# A minibinder on the helical face of a hemerythrin-like protein

The binder covers a helical surface of a hemerythrin-like domain-containing protein from Betaproteobacteria. Leucines and aromatic residues lie among several positively charged side chains, and the target's N-terminal loop offers more leucines alongside them.

Target sequence: MLRLDNLGQNAAPSFDAPLEMLGACHDKVRHFCSLLDKLPGYLAAQGVTPALQSSVAGILRYFDVAGPAHHADEEDELFPLLRQRLPDTDTPLARLAADHVMFGQRWQVLRRQLLALQDGSATRVDAEAIHAFTTHYRSHAQLEEDWLFPLVAATLSEDELRQAGQRMAARRQQPG

The 63-residue minibinder lays its first helix across this surface, with further contacts from its second helix and C-terminal strand region.

Starting design: GKLTPEERRREEPAKDFLEEWAHVMDDQFRDYGEDAEESARLLRRQAREVGLEDRDGEVVIRE

This is the structural model for those sequences.
């Protein structure tokens, strides 16, 4: 059970330790996936309420911005170095990148449904589409933690990781 | 007293969702530096609106 009087006191990882930061991004997406999974049950029990709409706005912000940024961190800053050093990774890295495209496509479908909750034109969501999306996202994150992150740690130097982290941080400082 | 089975069916999904949302809000505050006290006040209000209680800073289902 979460204590409400301690909100905002937990330390966050930084881009000075980019693999720890990427792992924290996965923890965040897991929480948002759990929230999506619980959305149909809330709607069935309570309908569309102001509390729900506040939460849905947060879900929309997260998947519109933070998810794509996390994917770009991996694809722009890590994958090219791995492919250069380890040509055998080309196929599994291409598979991870293809997942990122598919998540974006599936997100657009769910996004339209969530916007309909916000403007009052719908009162339900496609629970099976949600569960397919969240199940695949979790499996994807787990594969990155089990395979990609250890491979990055074994392959890139400390300087290369630091430079990648700097570029990841710069990506967050850009408008939009 | 105790919640009826129908009341519990309505409250348990609401509690389940709001507990996860509170966890998400805590994460967002770390990332965006928002006022934790104001956010806790909002969550308590939202929990009360759907029939949950705040006991010693924890959100619980009414018994």
């Amino acid at each position: 059970m979460l204590r409400l009087d301690n909100l905002g006191q937990n330390a966050a990882p930084s881009f000075d330790a980019p693999l720890e930061m990427l792992g924290a991004c996965h923890d965040k997406v897991r929480h948002f996936c759990s929230l999506l999974d619980k959305l149909p049950g809330y709607l069935a029990a309570q309908g569309v309420t102001p509390a729900l709409q506040s939460s849905v706005a947060g879900i929309l912000r997260y998947f519109d911005v933070a998810g794509p940024a996390h994917h770009a961190d991996e694809e722009d800053e890590l994958f090219p170095l791995l492919r250069q050093r380890l040509p055998d990774t080309d196929t599994p890295l291409a598979r991870l990148a293809a997942d990122h495209v598919m998540f974006g496509q599936r997100w657009q479908v769910l996004r339209r449904q969530l916007l309909a909750l916000q403007d009052g034109s719908a009162t339900r969501v496609d629970a099976e589409a949600i569960h397919a999306f969240t199940t695949h996202y979790r499996s994807h994150a787990q594969l990155e933690e089990d395979w990609l992150f250890p491979l990055v740690a074994a392959t890139l130097s400390e300087d290369e990781l630091r430079q990648a982290g700097q570029r990841m941080a710069a990506r967050r400082q850009q408008p939009g | 007293g105790k919640l009826t089975p129908e009341e519990r069916r309505r409250e348990e999904p609401a509690k389940d969702f709001l507990e996860e949302w509170a966890h998400v809000m805590d994460d967002q505050f770390r990332d965006y530096g928002e006022d934790a006290e104001e956010s806790a006040r909002l969550l308590r209000r939202q929990a009360r609106e759907v029939g949950l209680e705040d006991r010693d800073g924890e959100v619980v289902i009414r018994e």

All structures here are predicted, and every verdict on binding is computed from their interfaces rather than measured. Each variant is built from and compared with the template, the best design so far. Residues belong to the binder unless marked as the target's.

## The first helix and the target's helical face

Glu20Lys with Arg44Pro is predicted to be harmful. In the template, Glu20 on the first helix hydrogen-bonds to target His31 and lies against target Ser34, Leu35 and Lys38, while Arg44 on the second helix touches target Leu4. The variant cannot be placed reliably. Lysine may be repelled by target Lys38, and proline may distort its helix, but the pair does not separate these effects.

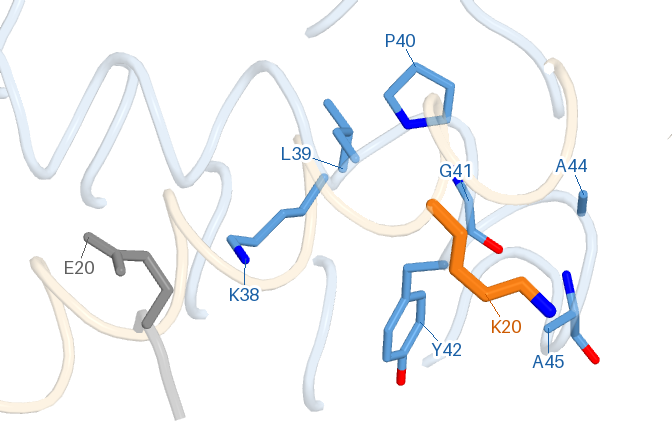
Glu20Lys laid onto the template's pose near target Lys38, Leu39 and Tyr42, with the old side chain gray, the new one orange and target residues blue. In every panel, a dashed line is a polar contact in that particular model; a bond that most other predictions lack is treated as absent in the text.

Asp27Tyr with Phe29Val is predicted to be highly advantageous. Both sit on the first helix. Asp27 touches target Lys28, whereas Tyr27 also reaches target His31, and Val29 keeps the phenylalanine's contacts with target Leu7 and Gly8. Elsewhere, Glu20 gains a hydrogen bond to target Ser34 and Asp16 loses its salt bridge to target Lys38. Broader packing by the tyrosine ring is a plausible cause, though neither mutation is tested alone. This variant becomes the template.

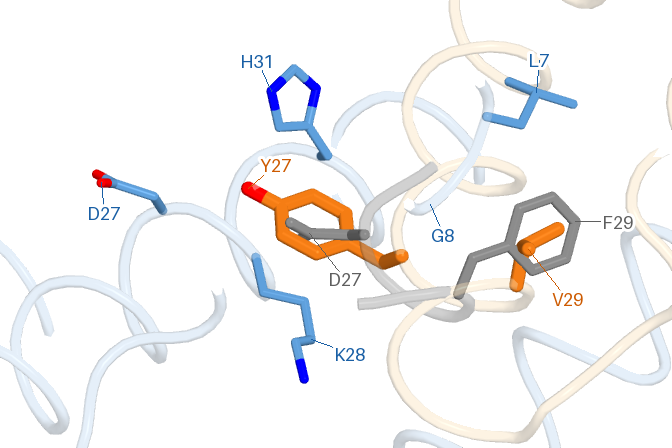
Asp27Tyr and Phe29Val with target Leu7, Gly8, Lys28 and His31.

Phe17Leu, on the first helix, is predicted to be tolerated, with no clear gain, so the template stays. Phe17 sits among target Leu35, Lys38, Leu39, Tyr42, Leu52 and Ser55, and leucine reaches all but the serine. This largely hydrophobic pocket apparently does not require an aromatic ring.

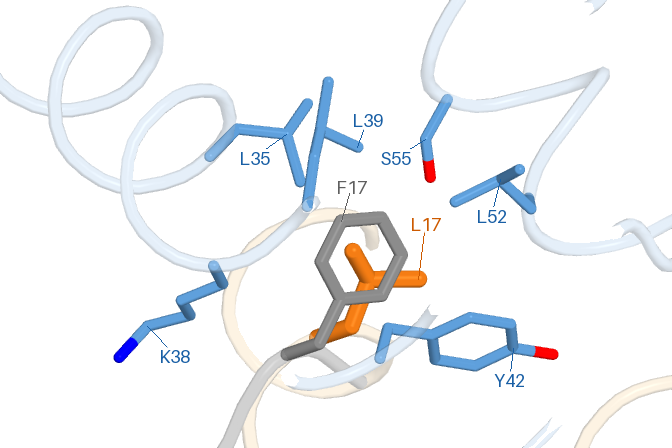
Phe17Leu among target Leu35, Leu39, Tyr42, Leu52 and Ser55.

Combining Phe17Val and Glu20Tyr is predicted to be severely damaging. No dependable pose emerges, so the new contacts are unknown. Valine may be too short for the pocket that phenylalanine and leucine occupy, while tyrosine puts a bulky ring where glutamate hydrogen-bonds to target His31 and Ser34. Either could be responsible.

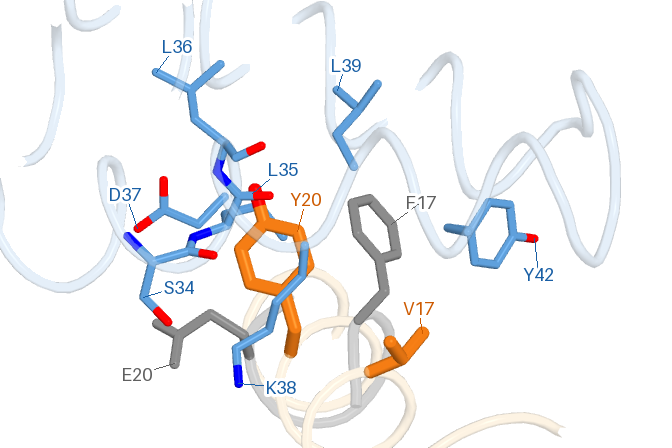
Phe17Val and Glu20Tyr laid onto the template's pose, with target Ser34, Leu35, Lys38 and Tyr42.

Glu20Ile with Tyr32Glu is predicted to be harmless but no better, and is not carried forward. Ile20 gives up the glutamate's hydrogen bonds yet still rests against target Ser34, Leu35 and Lys38. At the end of the first helix, position 32 trades packing against target Arg61 for a salt bridge with it. Tyr27 now hydrogen-bonds to target His31 and Asp16 pairs with target Lys38, which may offset the losses.

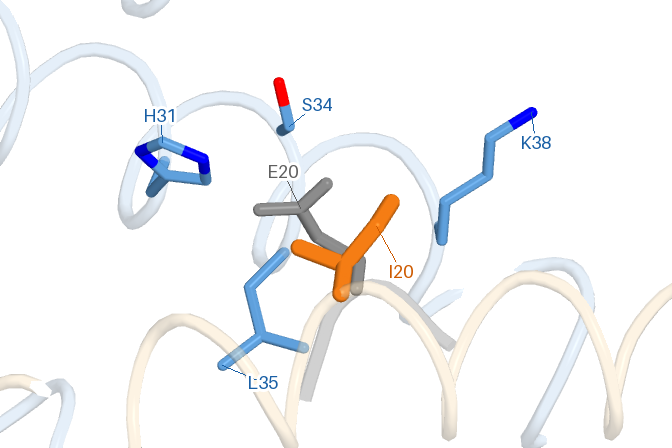
Glu20Ile beside target His31, Ser34, Leu35 and Lys38.

## Between the target's helices and its N-terminal loop

The first-helix pair His23Lys and Arg30Glu is predicted to be tolerated, leaving the template unchanged. Lys23 keeps the histidine's contact with target His31 but not with target Leu2. Arg30 lies against target Gly8 and Ala12, close to the like charge of target Lys28, whereas Glu30 finds no lasting partner. Relief from repulsion may balance the lost packing.

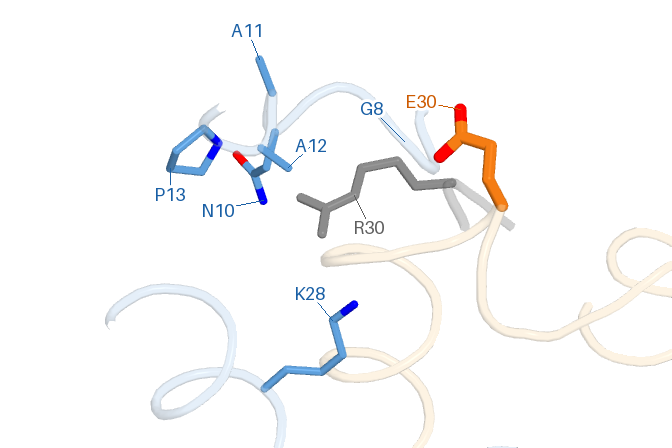
Arg30Glu with target Gly8, Ala12 and Lys28.

Together, Leu18Tyr and Arg44Asn are predicted to be harmful. Position 18, on the first helix, exchanges a contact with target Tyr42 for one with target Ala51. Asn44 only grazes target Leu4, where arginine's longer side chain packs. Glu20 also loses its hydrogen bond to target Ser34. The lost packing could explain the decline, although other contacts form and neither mutation is isolated.

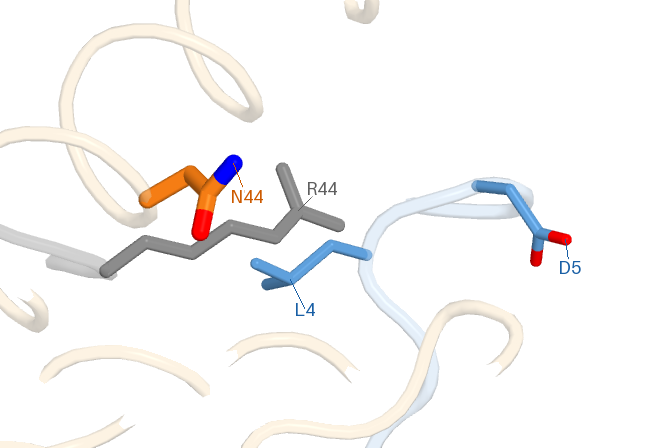
Arg44Asn near target Leu4 and Asp5.

A variant carrying Glu20Phe and Asp26Pro is predicted to be damaging. Phe20 touches the same residues as glutamate but cannot make its hydrogen bonds. Asp26 contacts target Leu2 and hydrogen-bonds to the backbone of target Gly8, while Pro26 simply rests against target Leu7 and Asn10. Beyond these lost polar contacts, proline lacks a backbone amide hydrogen and may disturb the first helix.

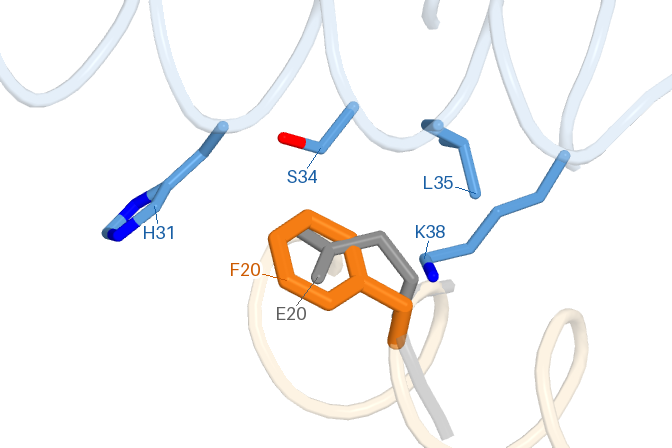
Glu20Phe with target His31, Ser34, Leu35 and Lys38.

Ala22Gln with Asp26Gln is predicted to be harmful. On the first helix, Ala22 only brushes the target's loop, and Gln22 makes fuller contact with target Leu2 and Leu4. Gln26 hydrogen-bonds to target Asn10 instead of the backbone of target Gly8. As in the proline variant, that backbone bond disappears along with the contact between Arg30 and target Gly8. This suggests that the hold on the loop matters, though both variants carry a second mutation.

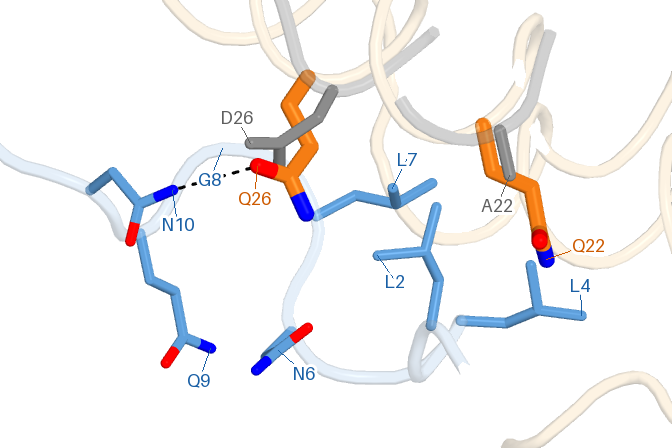
Ala22Gln and Asp26Gln along target Leu2, Leu4, Gly8 and Asn10.

## The hydrophobic pocket and its rim

Pro13Ile is predicted to be very helpful and gives the new template. Pro13, early in the first helix, touches target Gly41, whereas Ile13 lies against target Ala45. Arg10 regains a backbone hydrogen bond with target Gln46, Asp16 recovers its salt bridge to target Lys38, and the binder's Gln46 hydrogen-bonds to target Ser54. Isoleucine offers a larger hydrophobic side chain and restores the backbone amide hydrogen, so both packing and helix regularity may benefit.

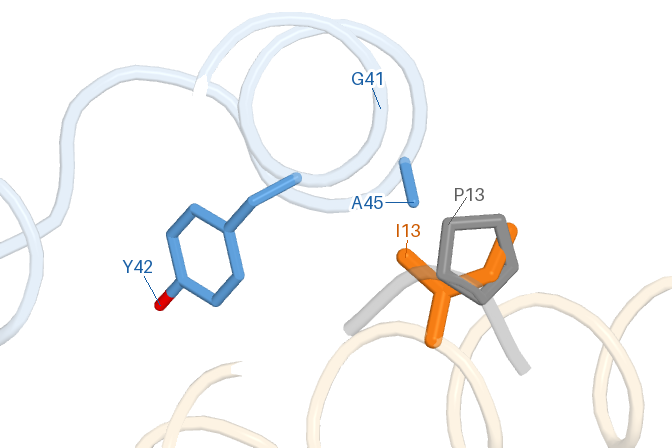
Pro13Ile beside target Gly41, Tyr42 and Ala45.

On its own, Glu20Lys is predicted to be severely harmful. The template's glutamate hydrogen-bonds to target His31 and lies against target Lys38, while the variant has no trustworthy placement. Because the Ile20 variant is tolerated without that bond, the likelier problem is a positive charge next to the target's lysine.

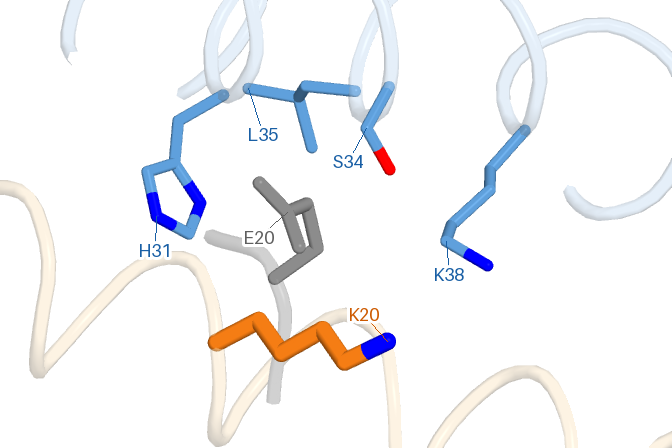
Glu20Lys laid onto the template's pose, with target His31, Ser34, Leu35 and Lys38.

Pairing Phe17Ile with Gln46Tyr is predicted to be highly damaging. In the template, Phe17 fills the pocket, and the binder's Gln46, on the second helix, touches target Ala51 and hydrogen-bonds to target Ser54. The variant's position on the target is uncertain. Isoleucine, like valine, branches close to the backbone and may suit the pocket or the helix less well than leucine does. The tyrosine could also contribute.

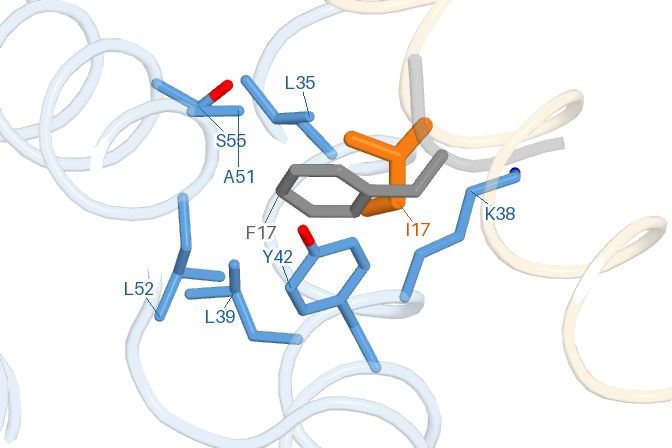
Phe17Ile with target Leu35, Leu39, Tyr42 and Leu52.

## Around the target's N-terminus

Leu43Phe with Asp54Val is predicted to be advantageous, and both mutations enter the template. On the second helix, Phe43 keeps the leucine's contact with target Leu4. On the first strand, Val54 packs against that same residue, which aspartate hardly reaches. A more hydrophobic enclosure for the target's leucine is a reasonable explanation. The second helix also gains contacts with target Thr49 and Pro50.

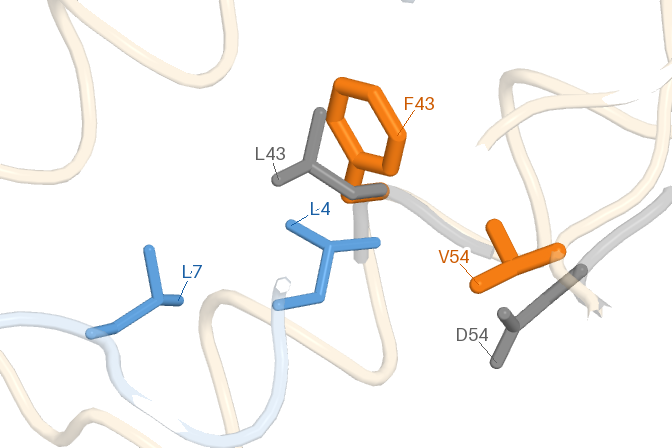
Leu43Phe and Asp54Val with target Leu4 and Leu7.

At the same positions, Phe43Ser and Val54Tyr together are predicted to be very harmful. Both side chains lose target Leu4: Ser43 merely skims target Ser54, and Tyr54 makes no consistent contact. The binder shifts on the target, parting His23 from target Leu2 and Met25 from target Leu7. This supports the idea that hydrophobic packing here anchors the target's loop.

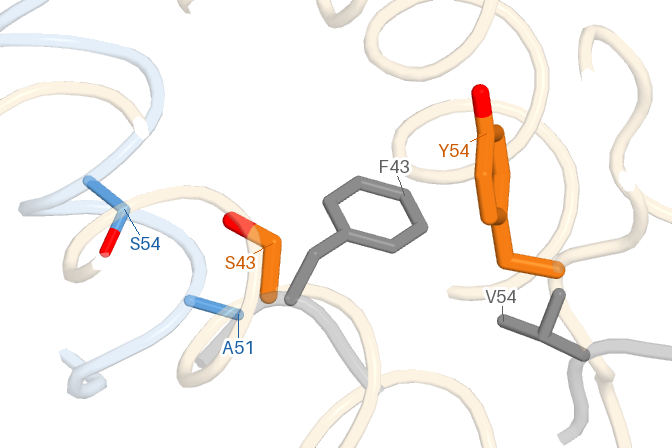
Phe43Ser and Val54Tyr near target Ala51 and Ser54, with the template laid onto the variant's pose.

Arg10Ile with Glu58Phe is predicted to be damaging. Ile10, on the first helix, still touches target Ala45 but lacks the backbone hydrogen bond with target Gln46. Phe58, on the second strand, keeps the contact with target Met1 and adds target Arg3, while Val50 loses target Thr49. These mixed changes do not clearly explain the result.

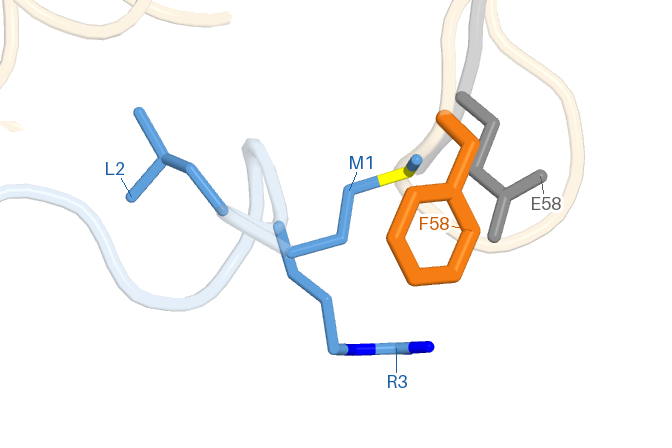
Glu58Phe beside target Met1, Leu2 and Arg3.

## The C-terminal half of the first helix

Asp26Glu is predicted to be harmless, with too little change to replace the template. Glutamate loses the aspartate's contact with target Leu7 but still touches target Leu2 and hydrogen-bonds to the backbone of target Gly8. Preserving that bond may be what separates it from the proline and glutamine variants.

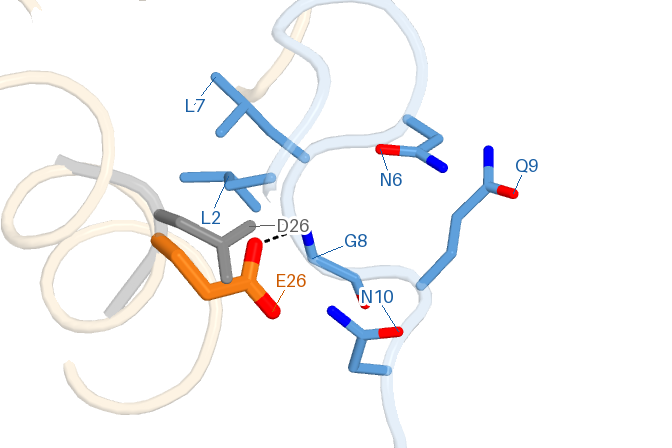
Asp26Glu with target Leu2, Leu7 and Gly8.

Tyr27Phe is predicted to be tolerated, ranking about level with the template, which is retained. Phenylalanine lies against target Lys28 and His31 just as tyrosine does, suggesting that the ring provides the contact and the hydroxyl is dispensable.

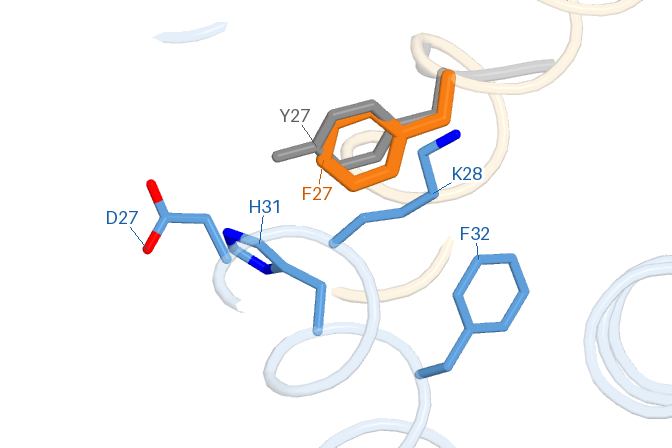
Tyr27Phe beside target Lys28, His31 and Phe32.

## The whole interface

The best design carries Pro13Ile, Asp27Tyr, Phe29Val, Leu43Phe and Asp54Val. It ranks far above the start in predicted binding, and its interface is modelled with confidence.

Final sequence: GKLTPEERRREEIAKDFLEEWAHVMDYQVRDYGEDAEESARLFRRQAREVGLEVRDGEVVIRE

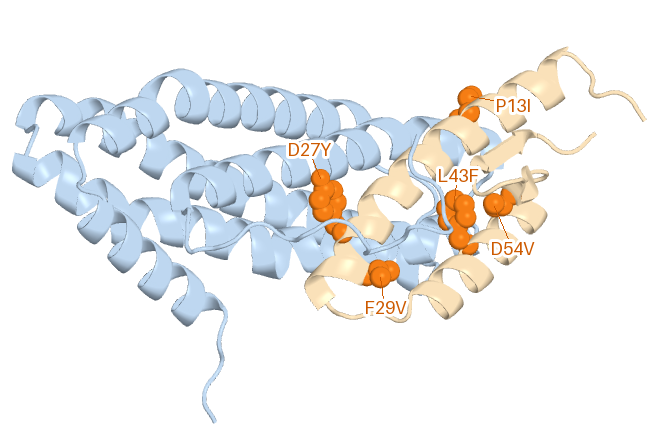
The final complex, with the target pale blue, the binder pale orange and side chains that differ from the start as orange spheres.

The predictions favor a long, regular helix across the target's helical face, with isoleucine rather than proline at position 13, against target Ala45. They favor phenylalanine or leucine at 17, in the pocket around target Leu35, Leu39 and Tyr42, and accept either tyrosine or phenylalanine at 27, against target Lys28 and His31. Glutamate suits position 20, where isoleucine is also tolerated in a paired variant. The target's loop appears best held by an acidic residue at 26, bonded to the backbone of target Gly8, and by hydrophobic Phe43 and Val54 around target Leu4.

The clearest thing to avoid is lysine at 20, beside target Lys38. With less certainty, since the evidence comes from paired mutations, the predictions also disfavor valine or isoleucine at 17, new prolines within the helices, and replacements that give up the packing around target Leu4.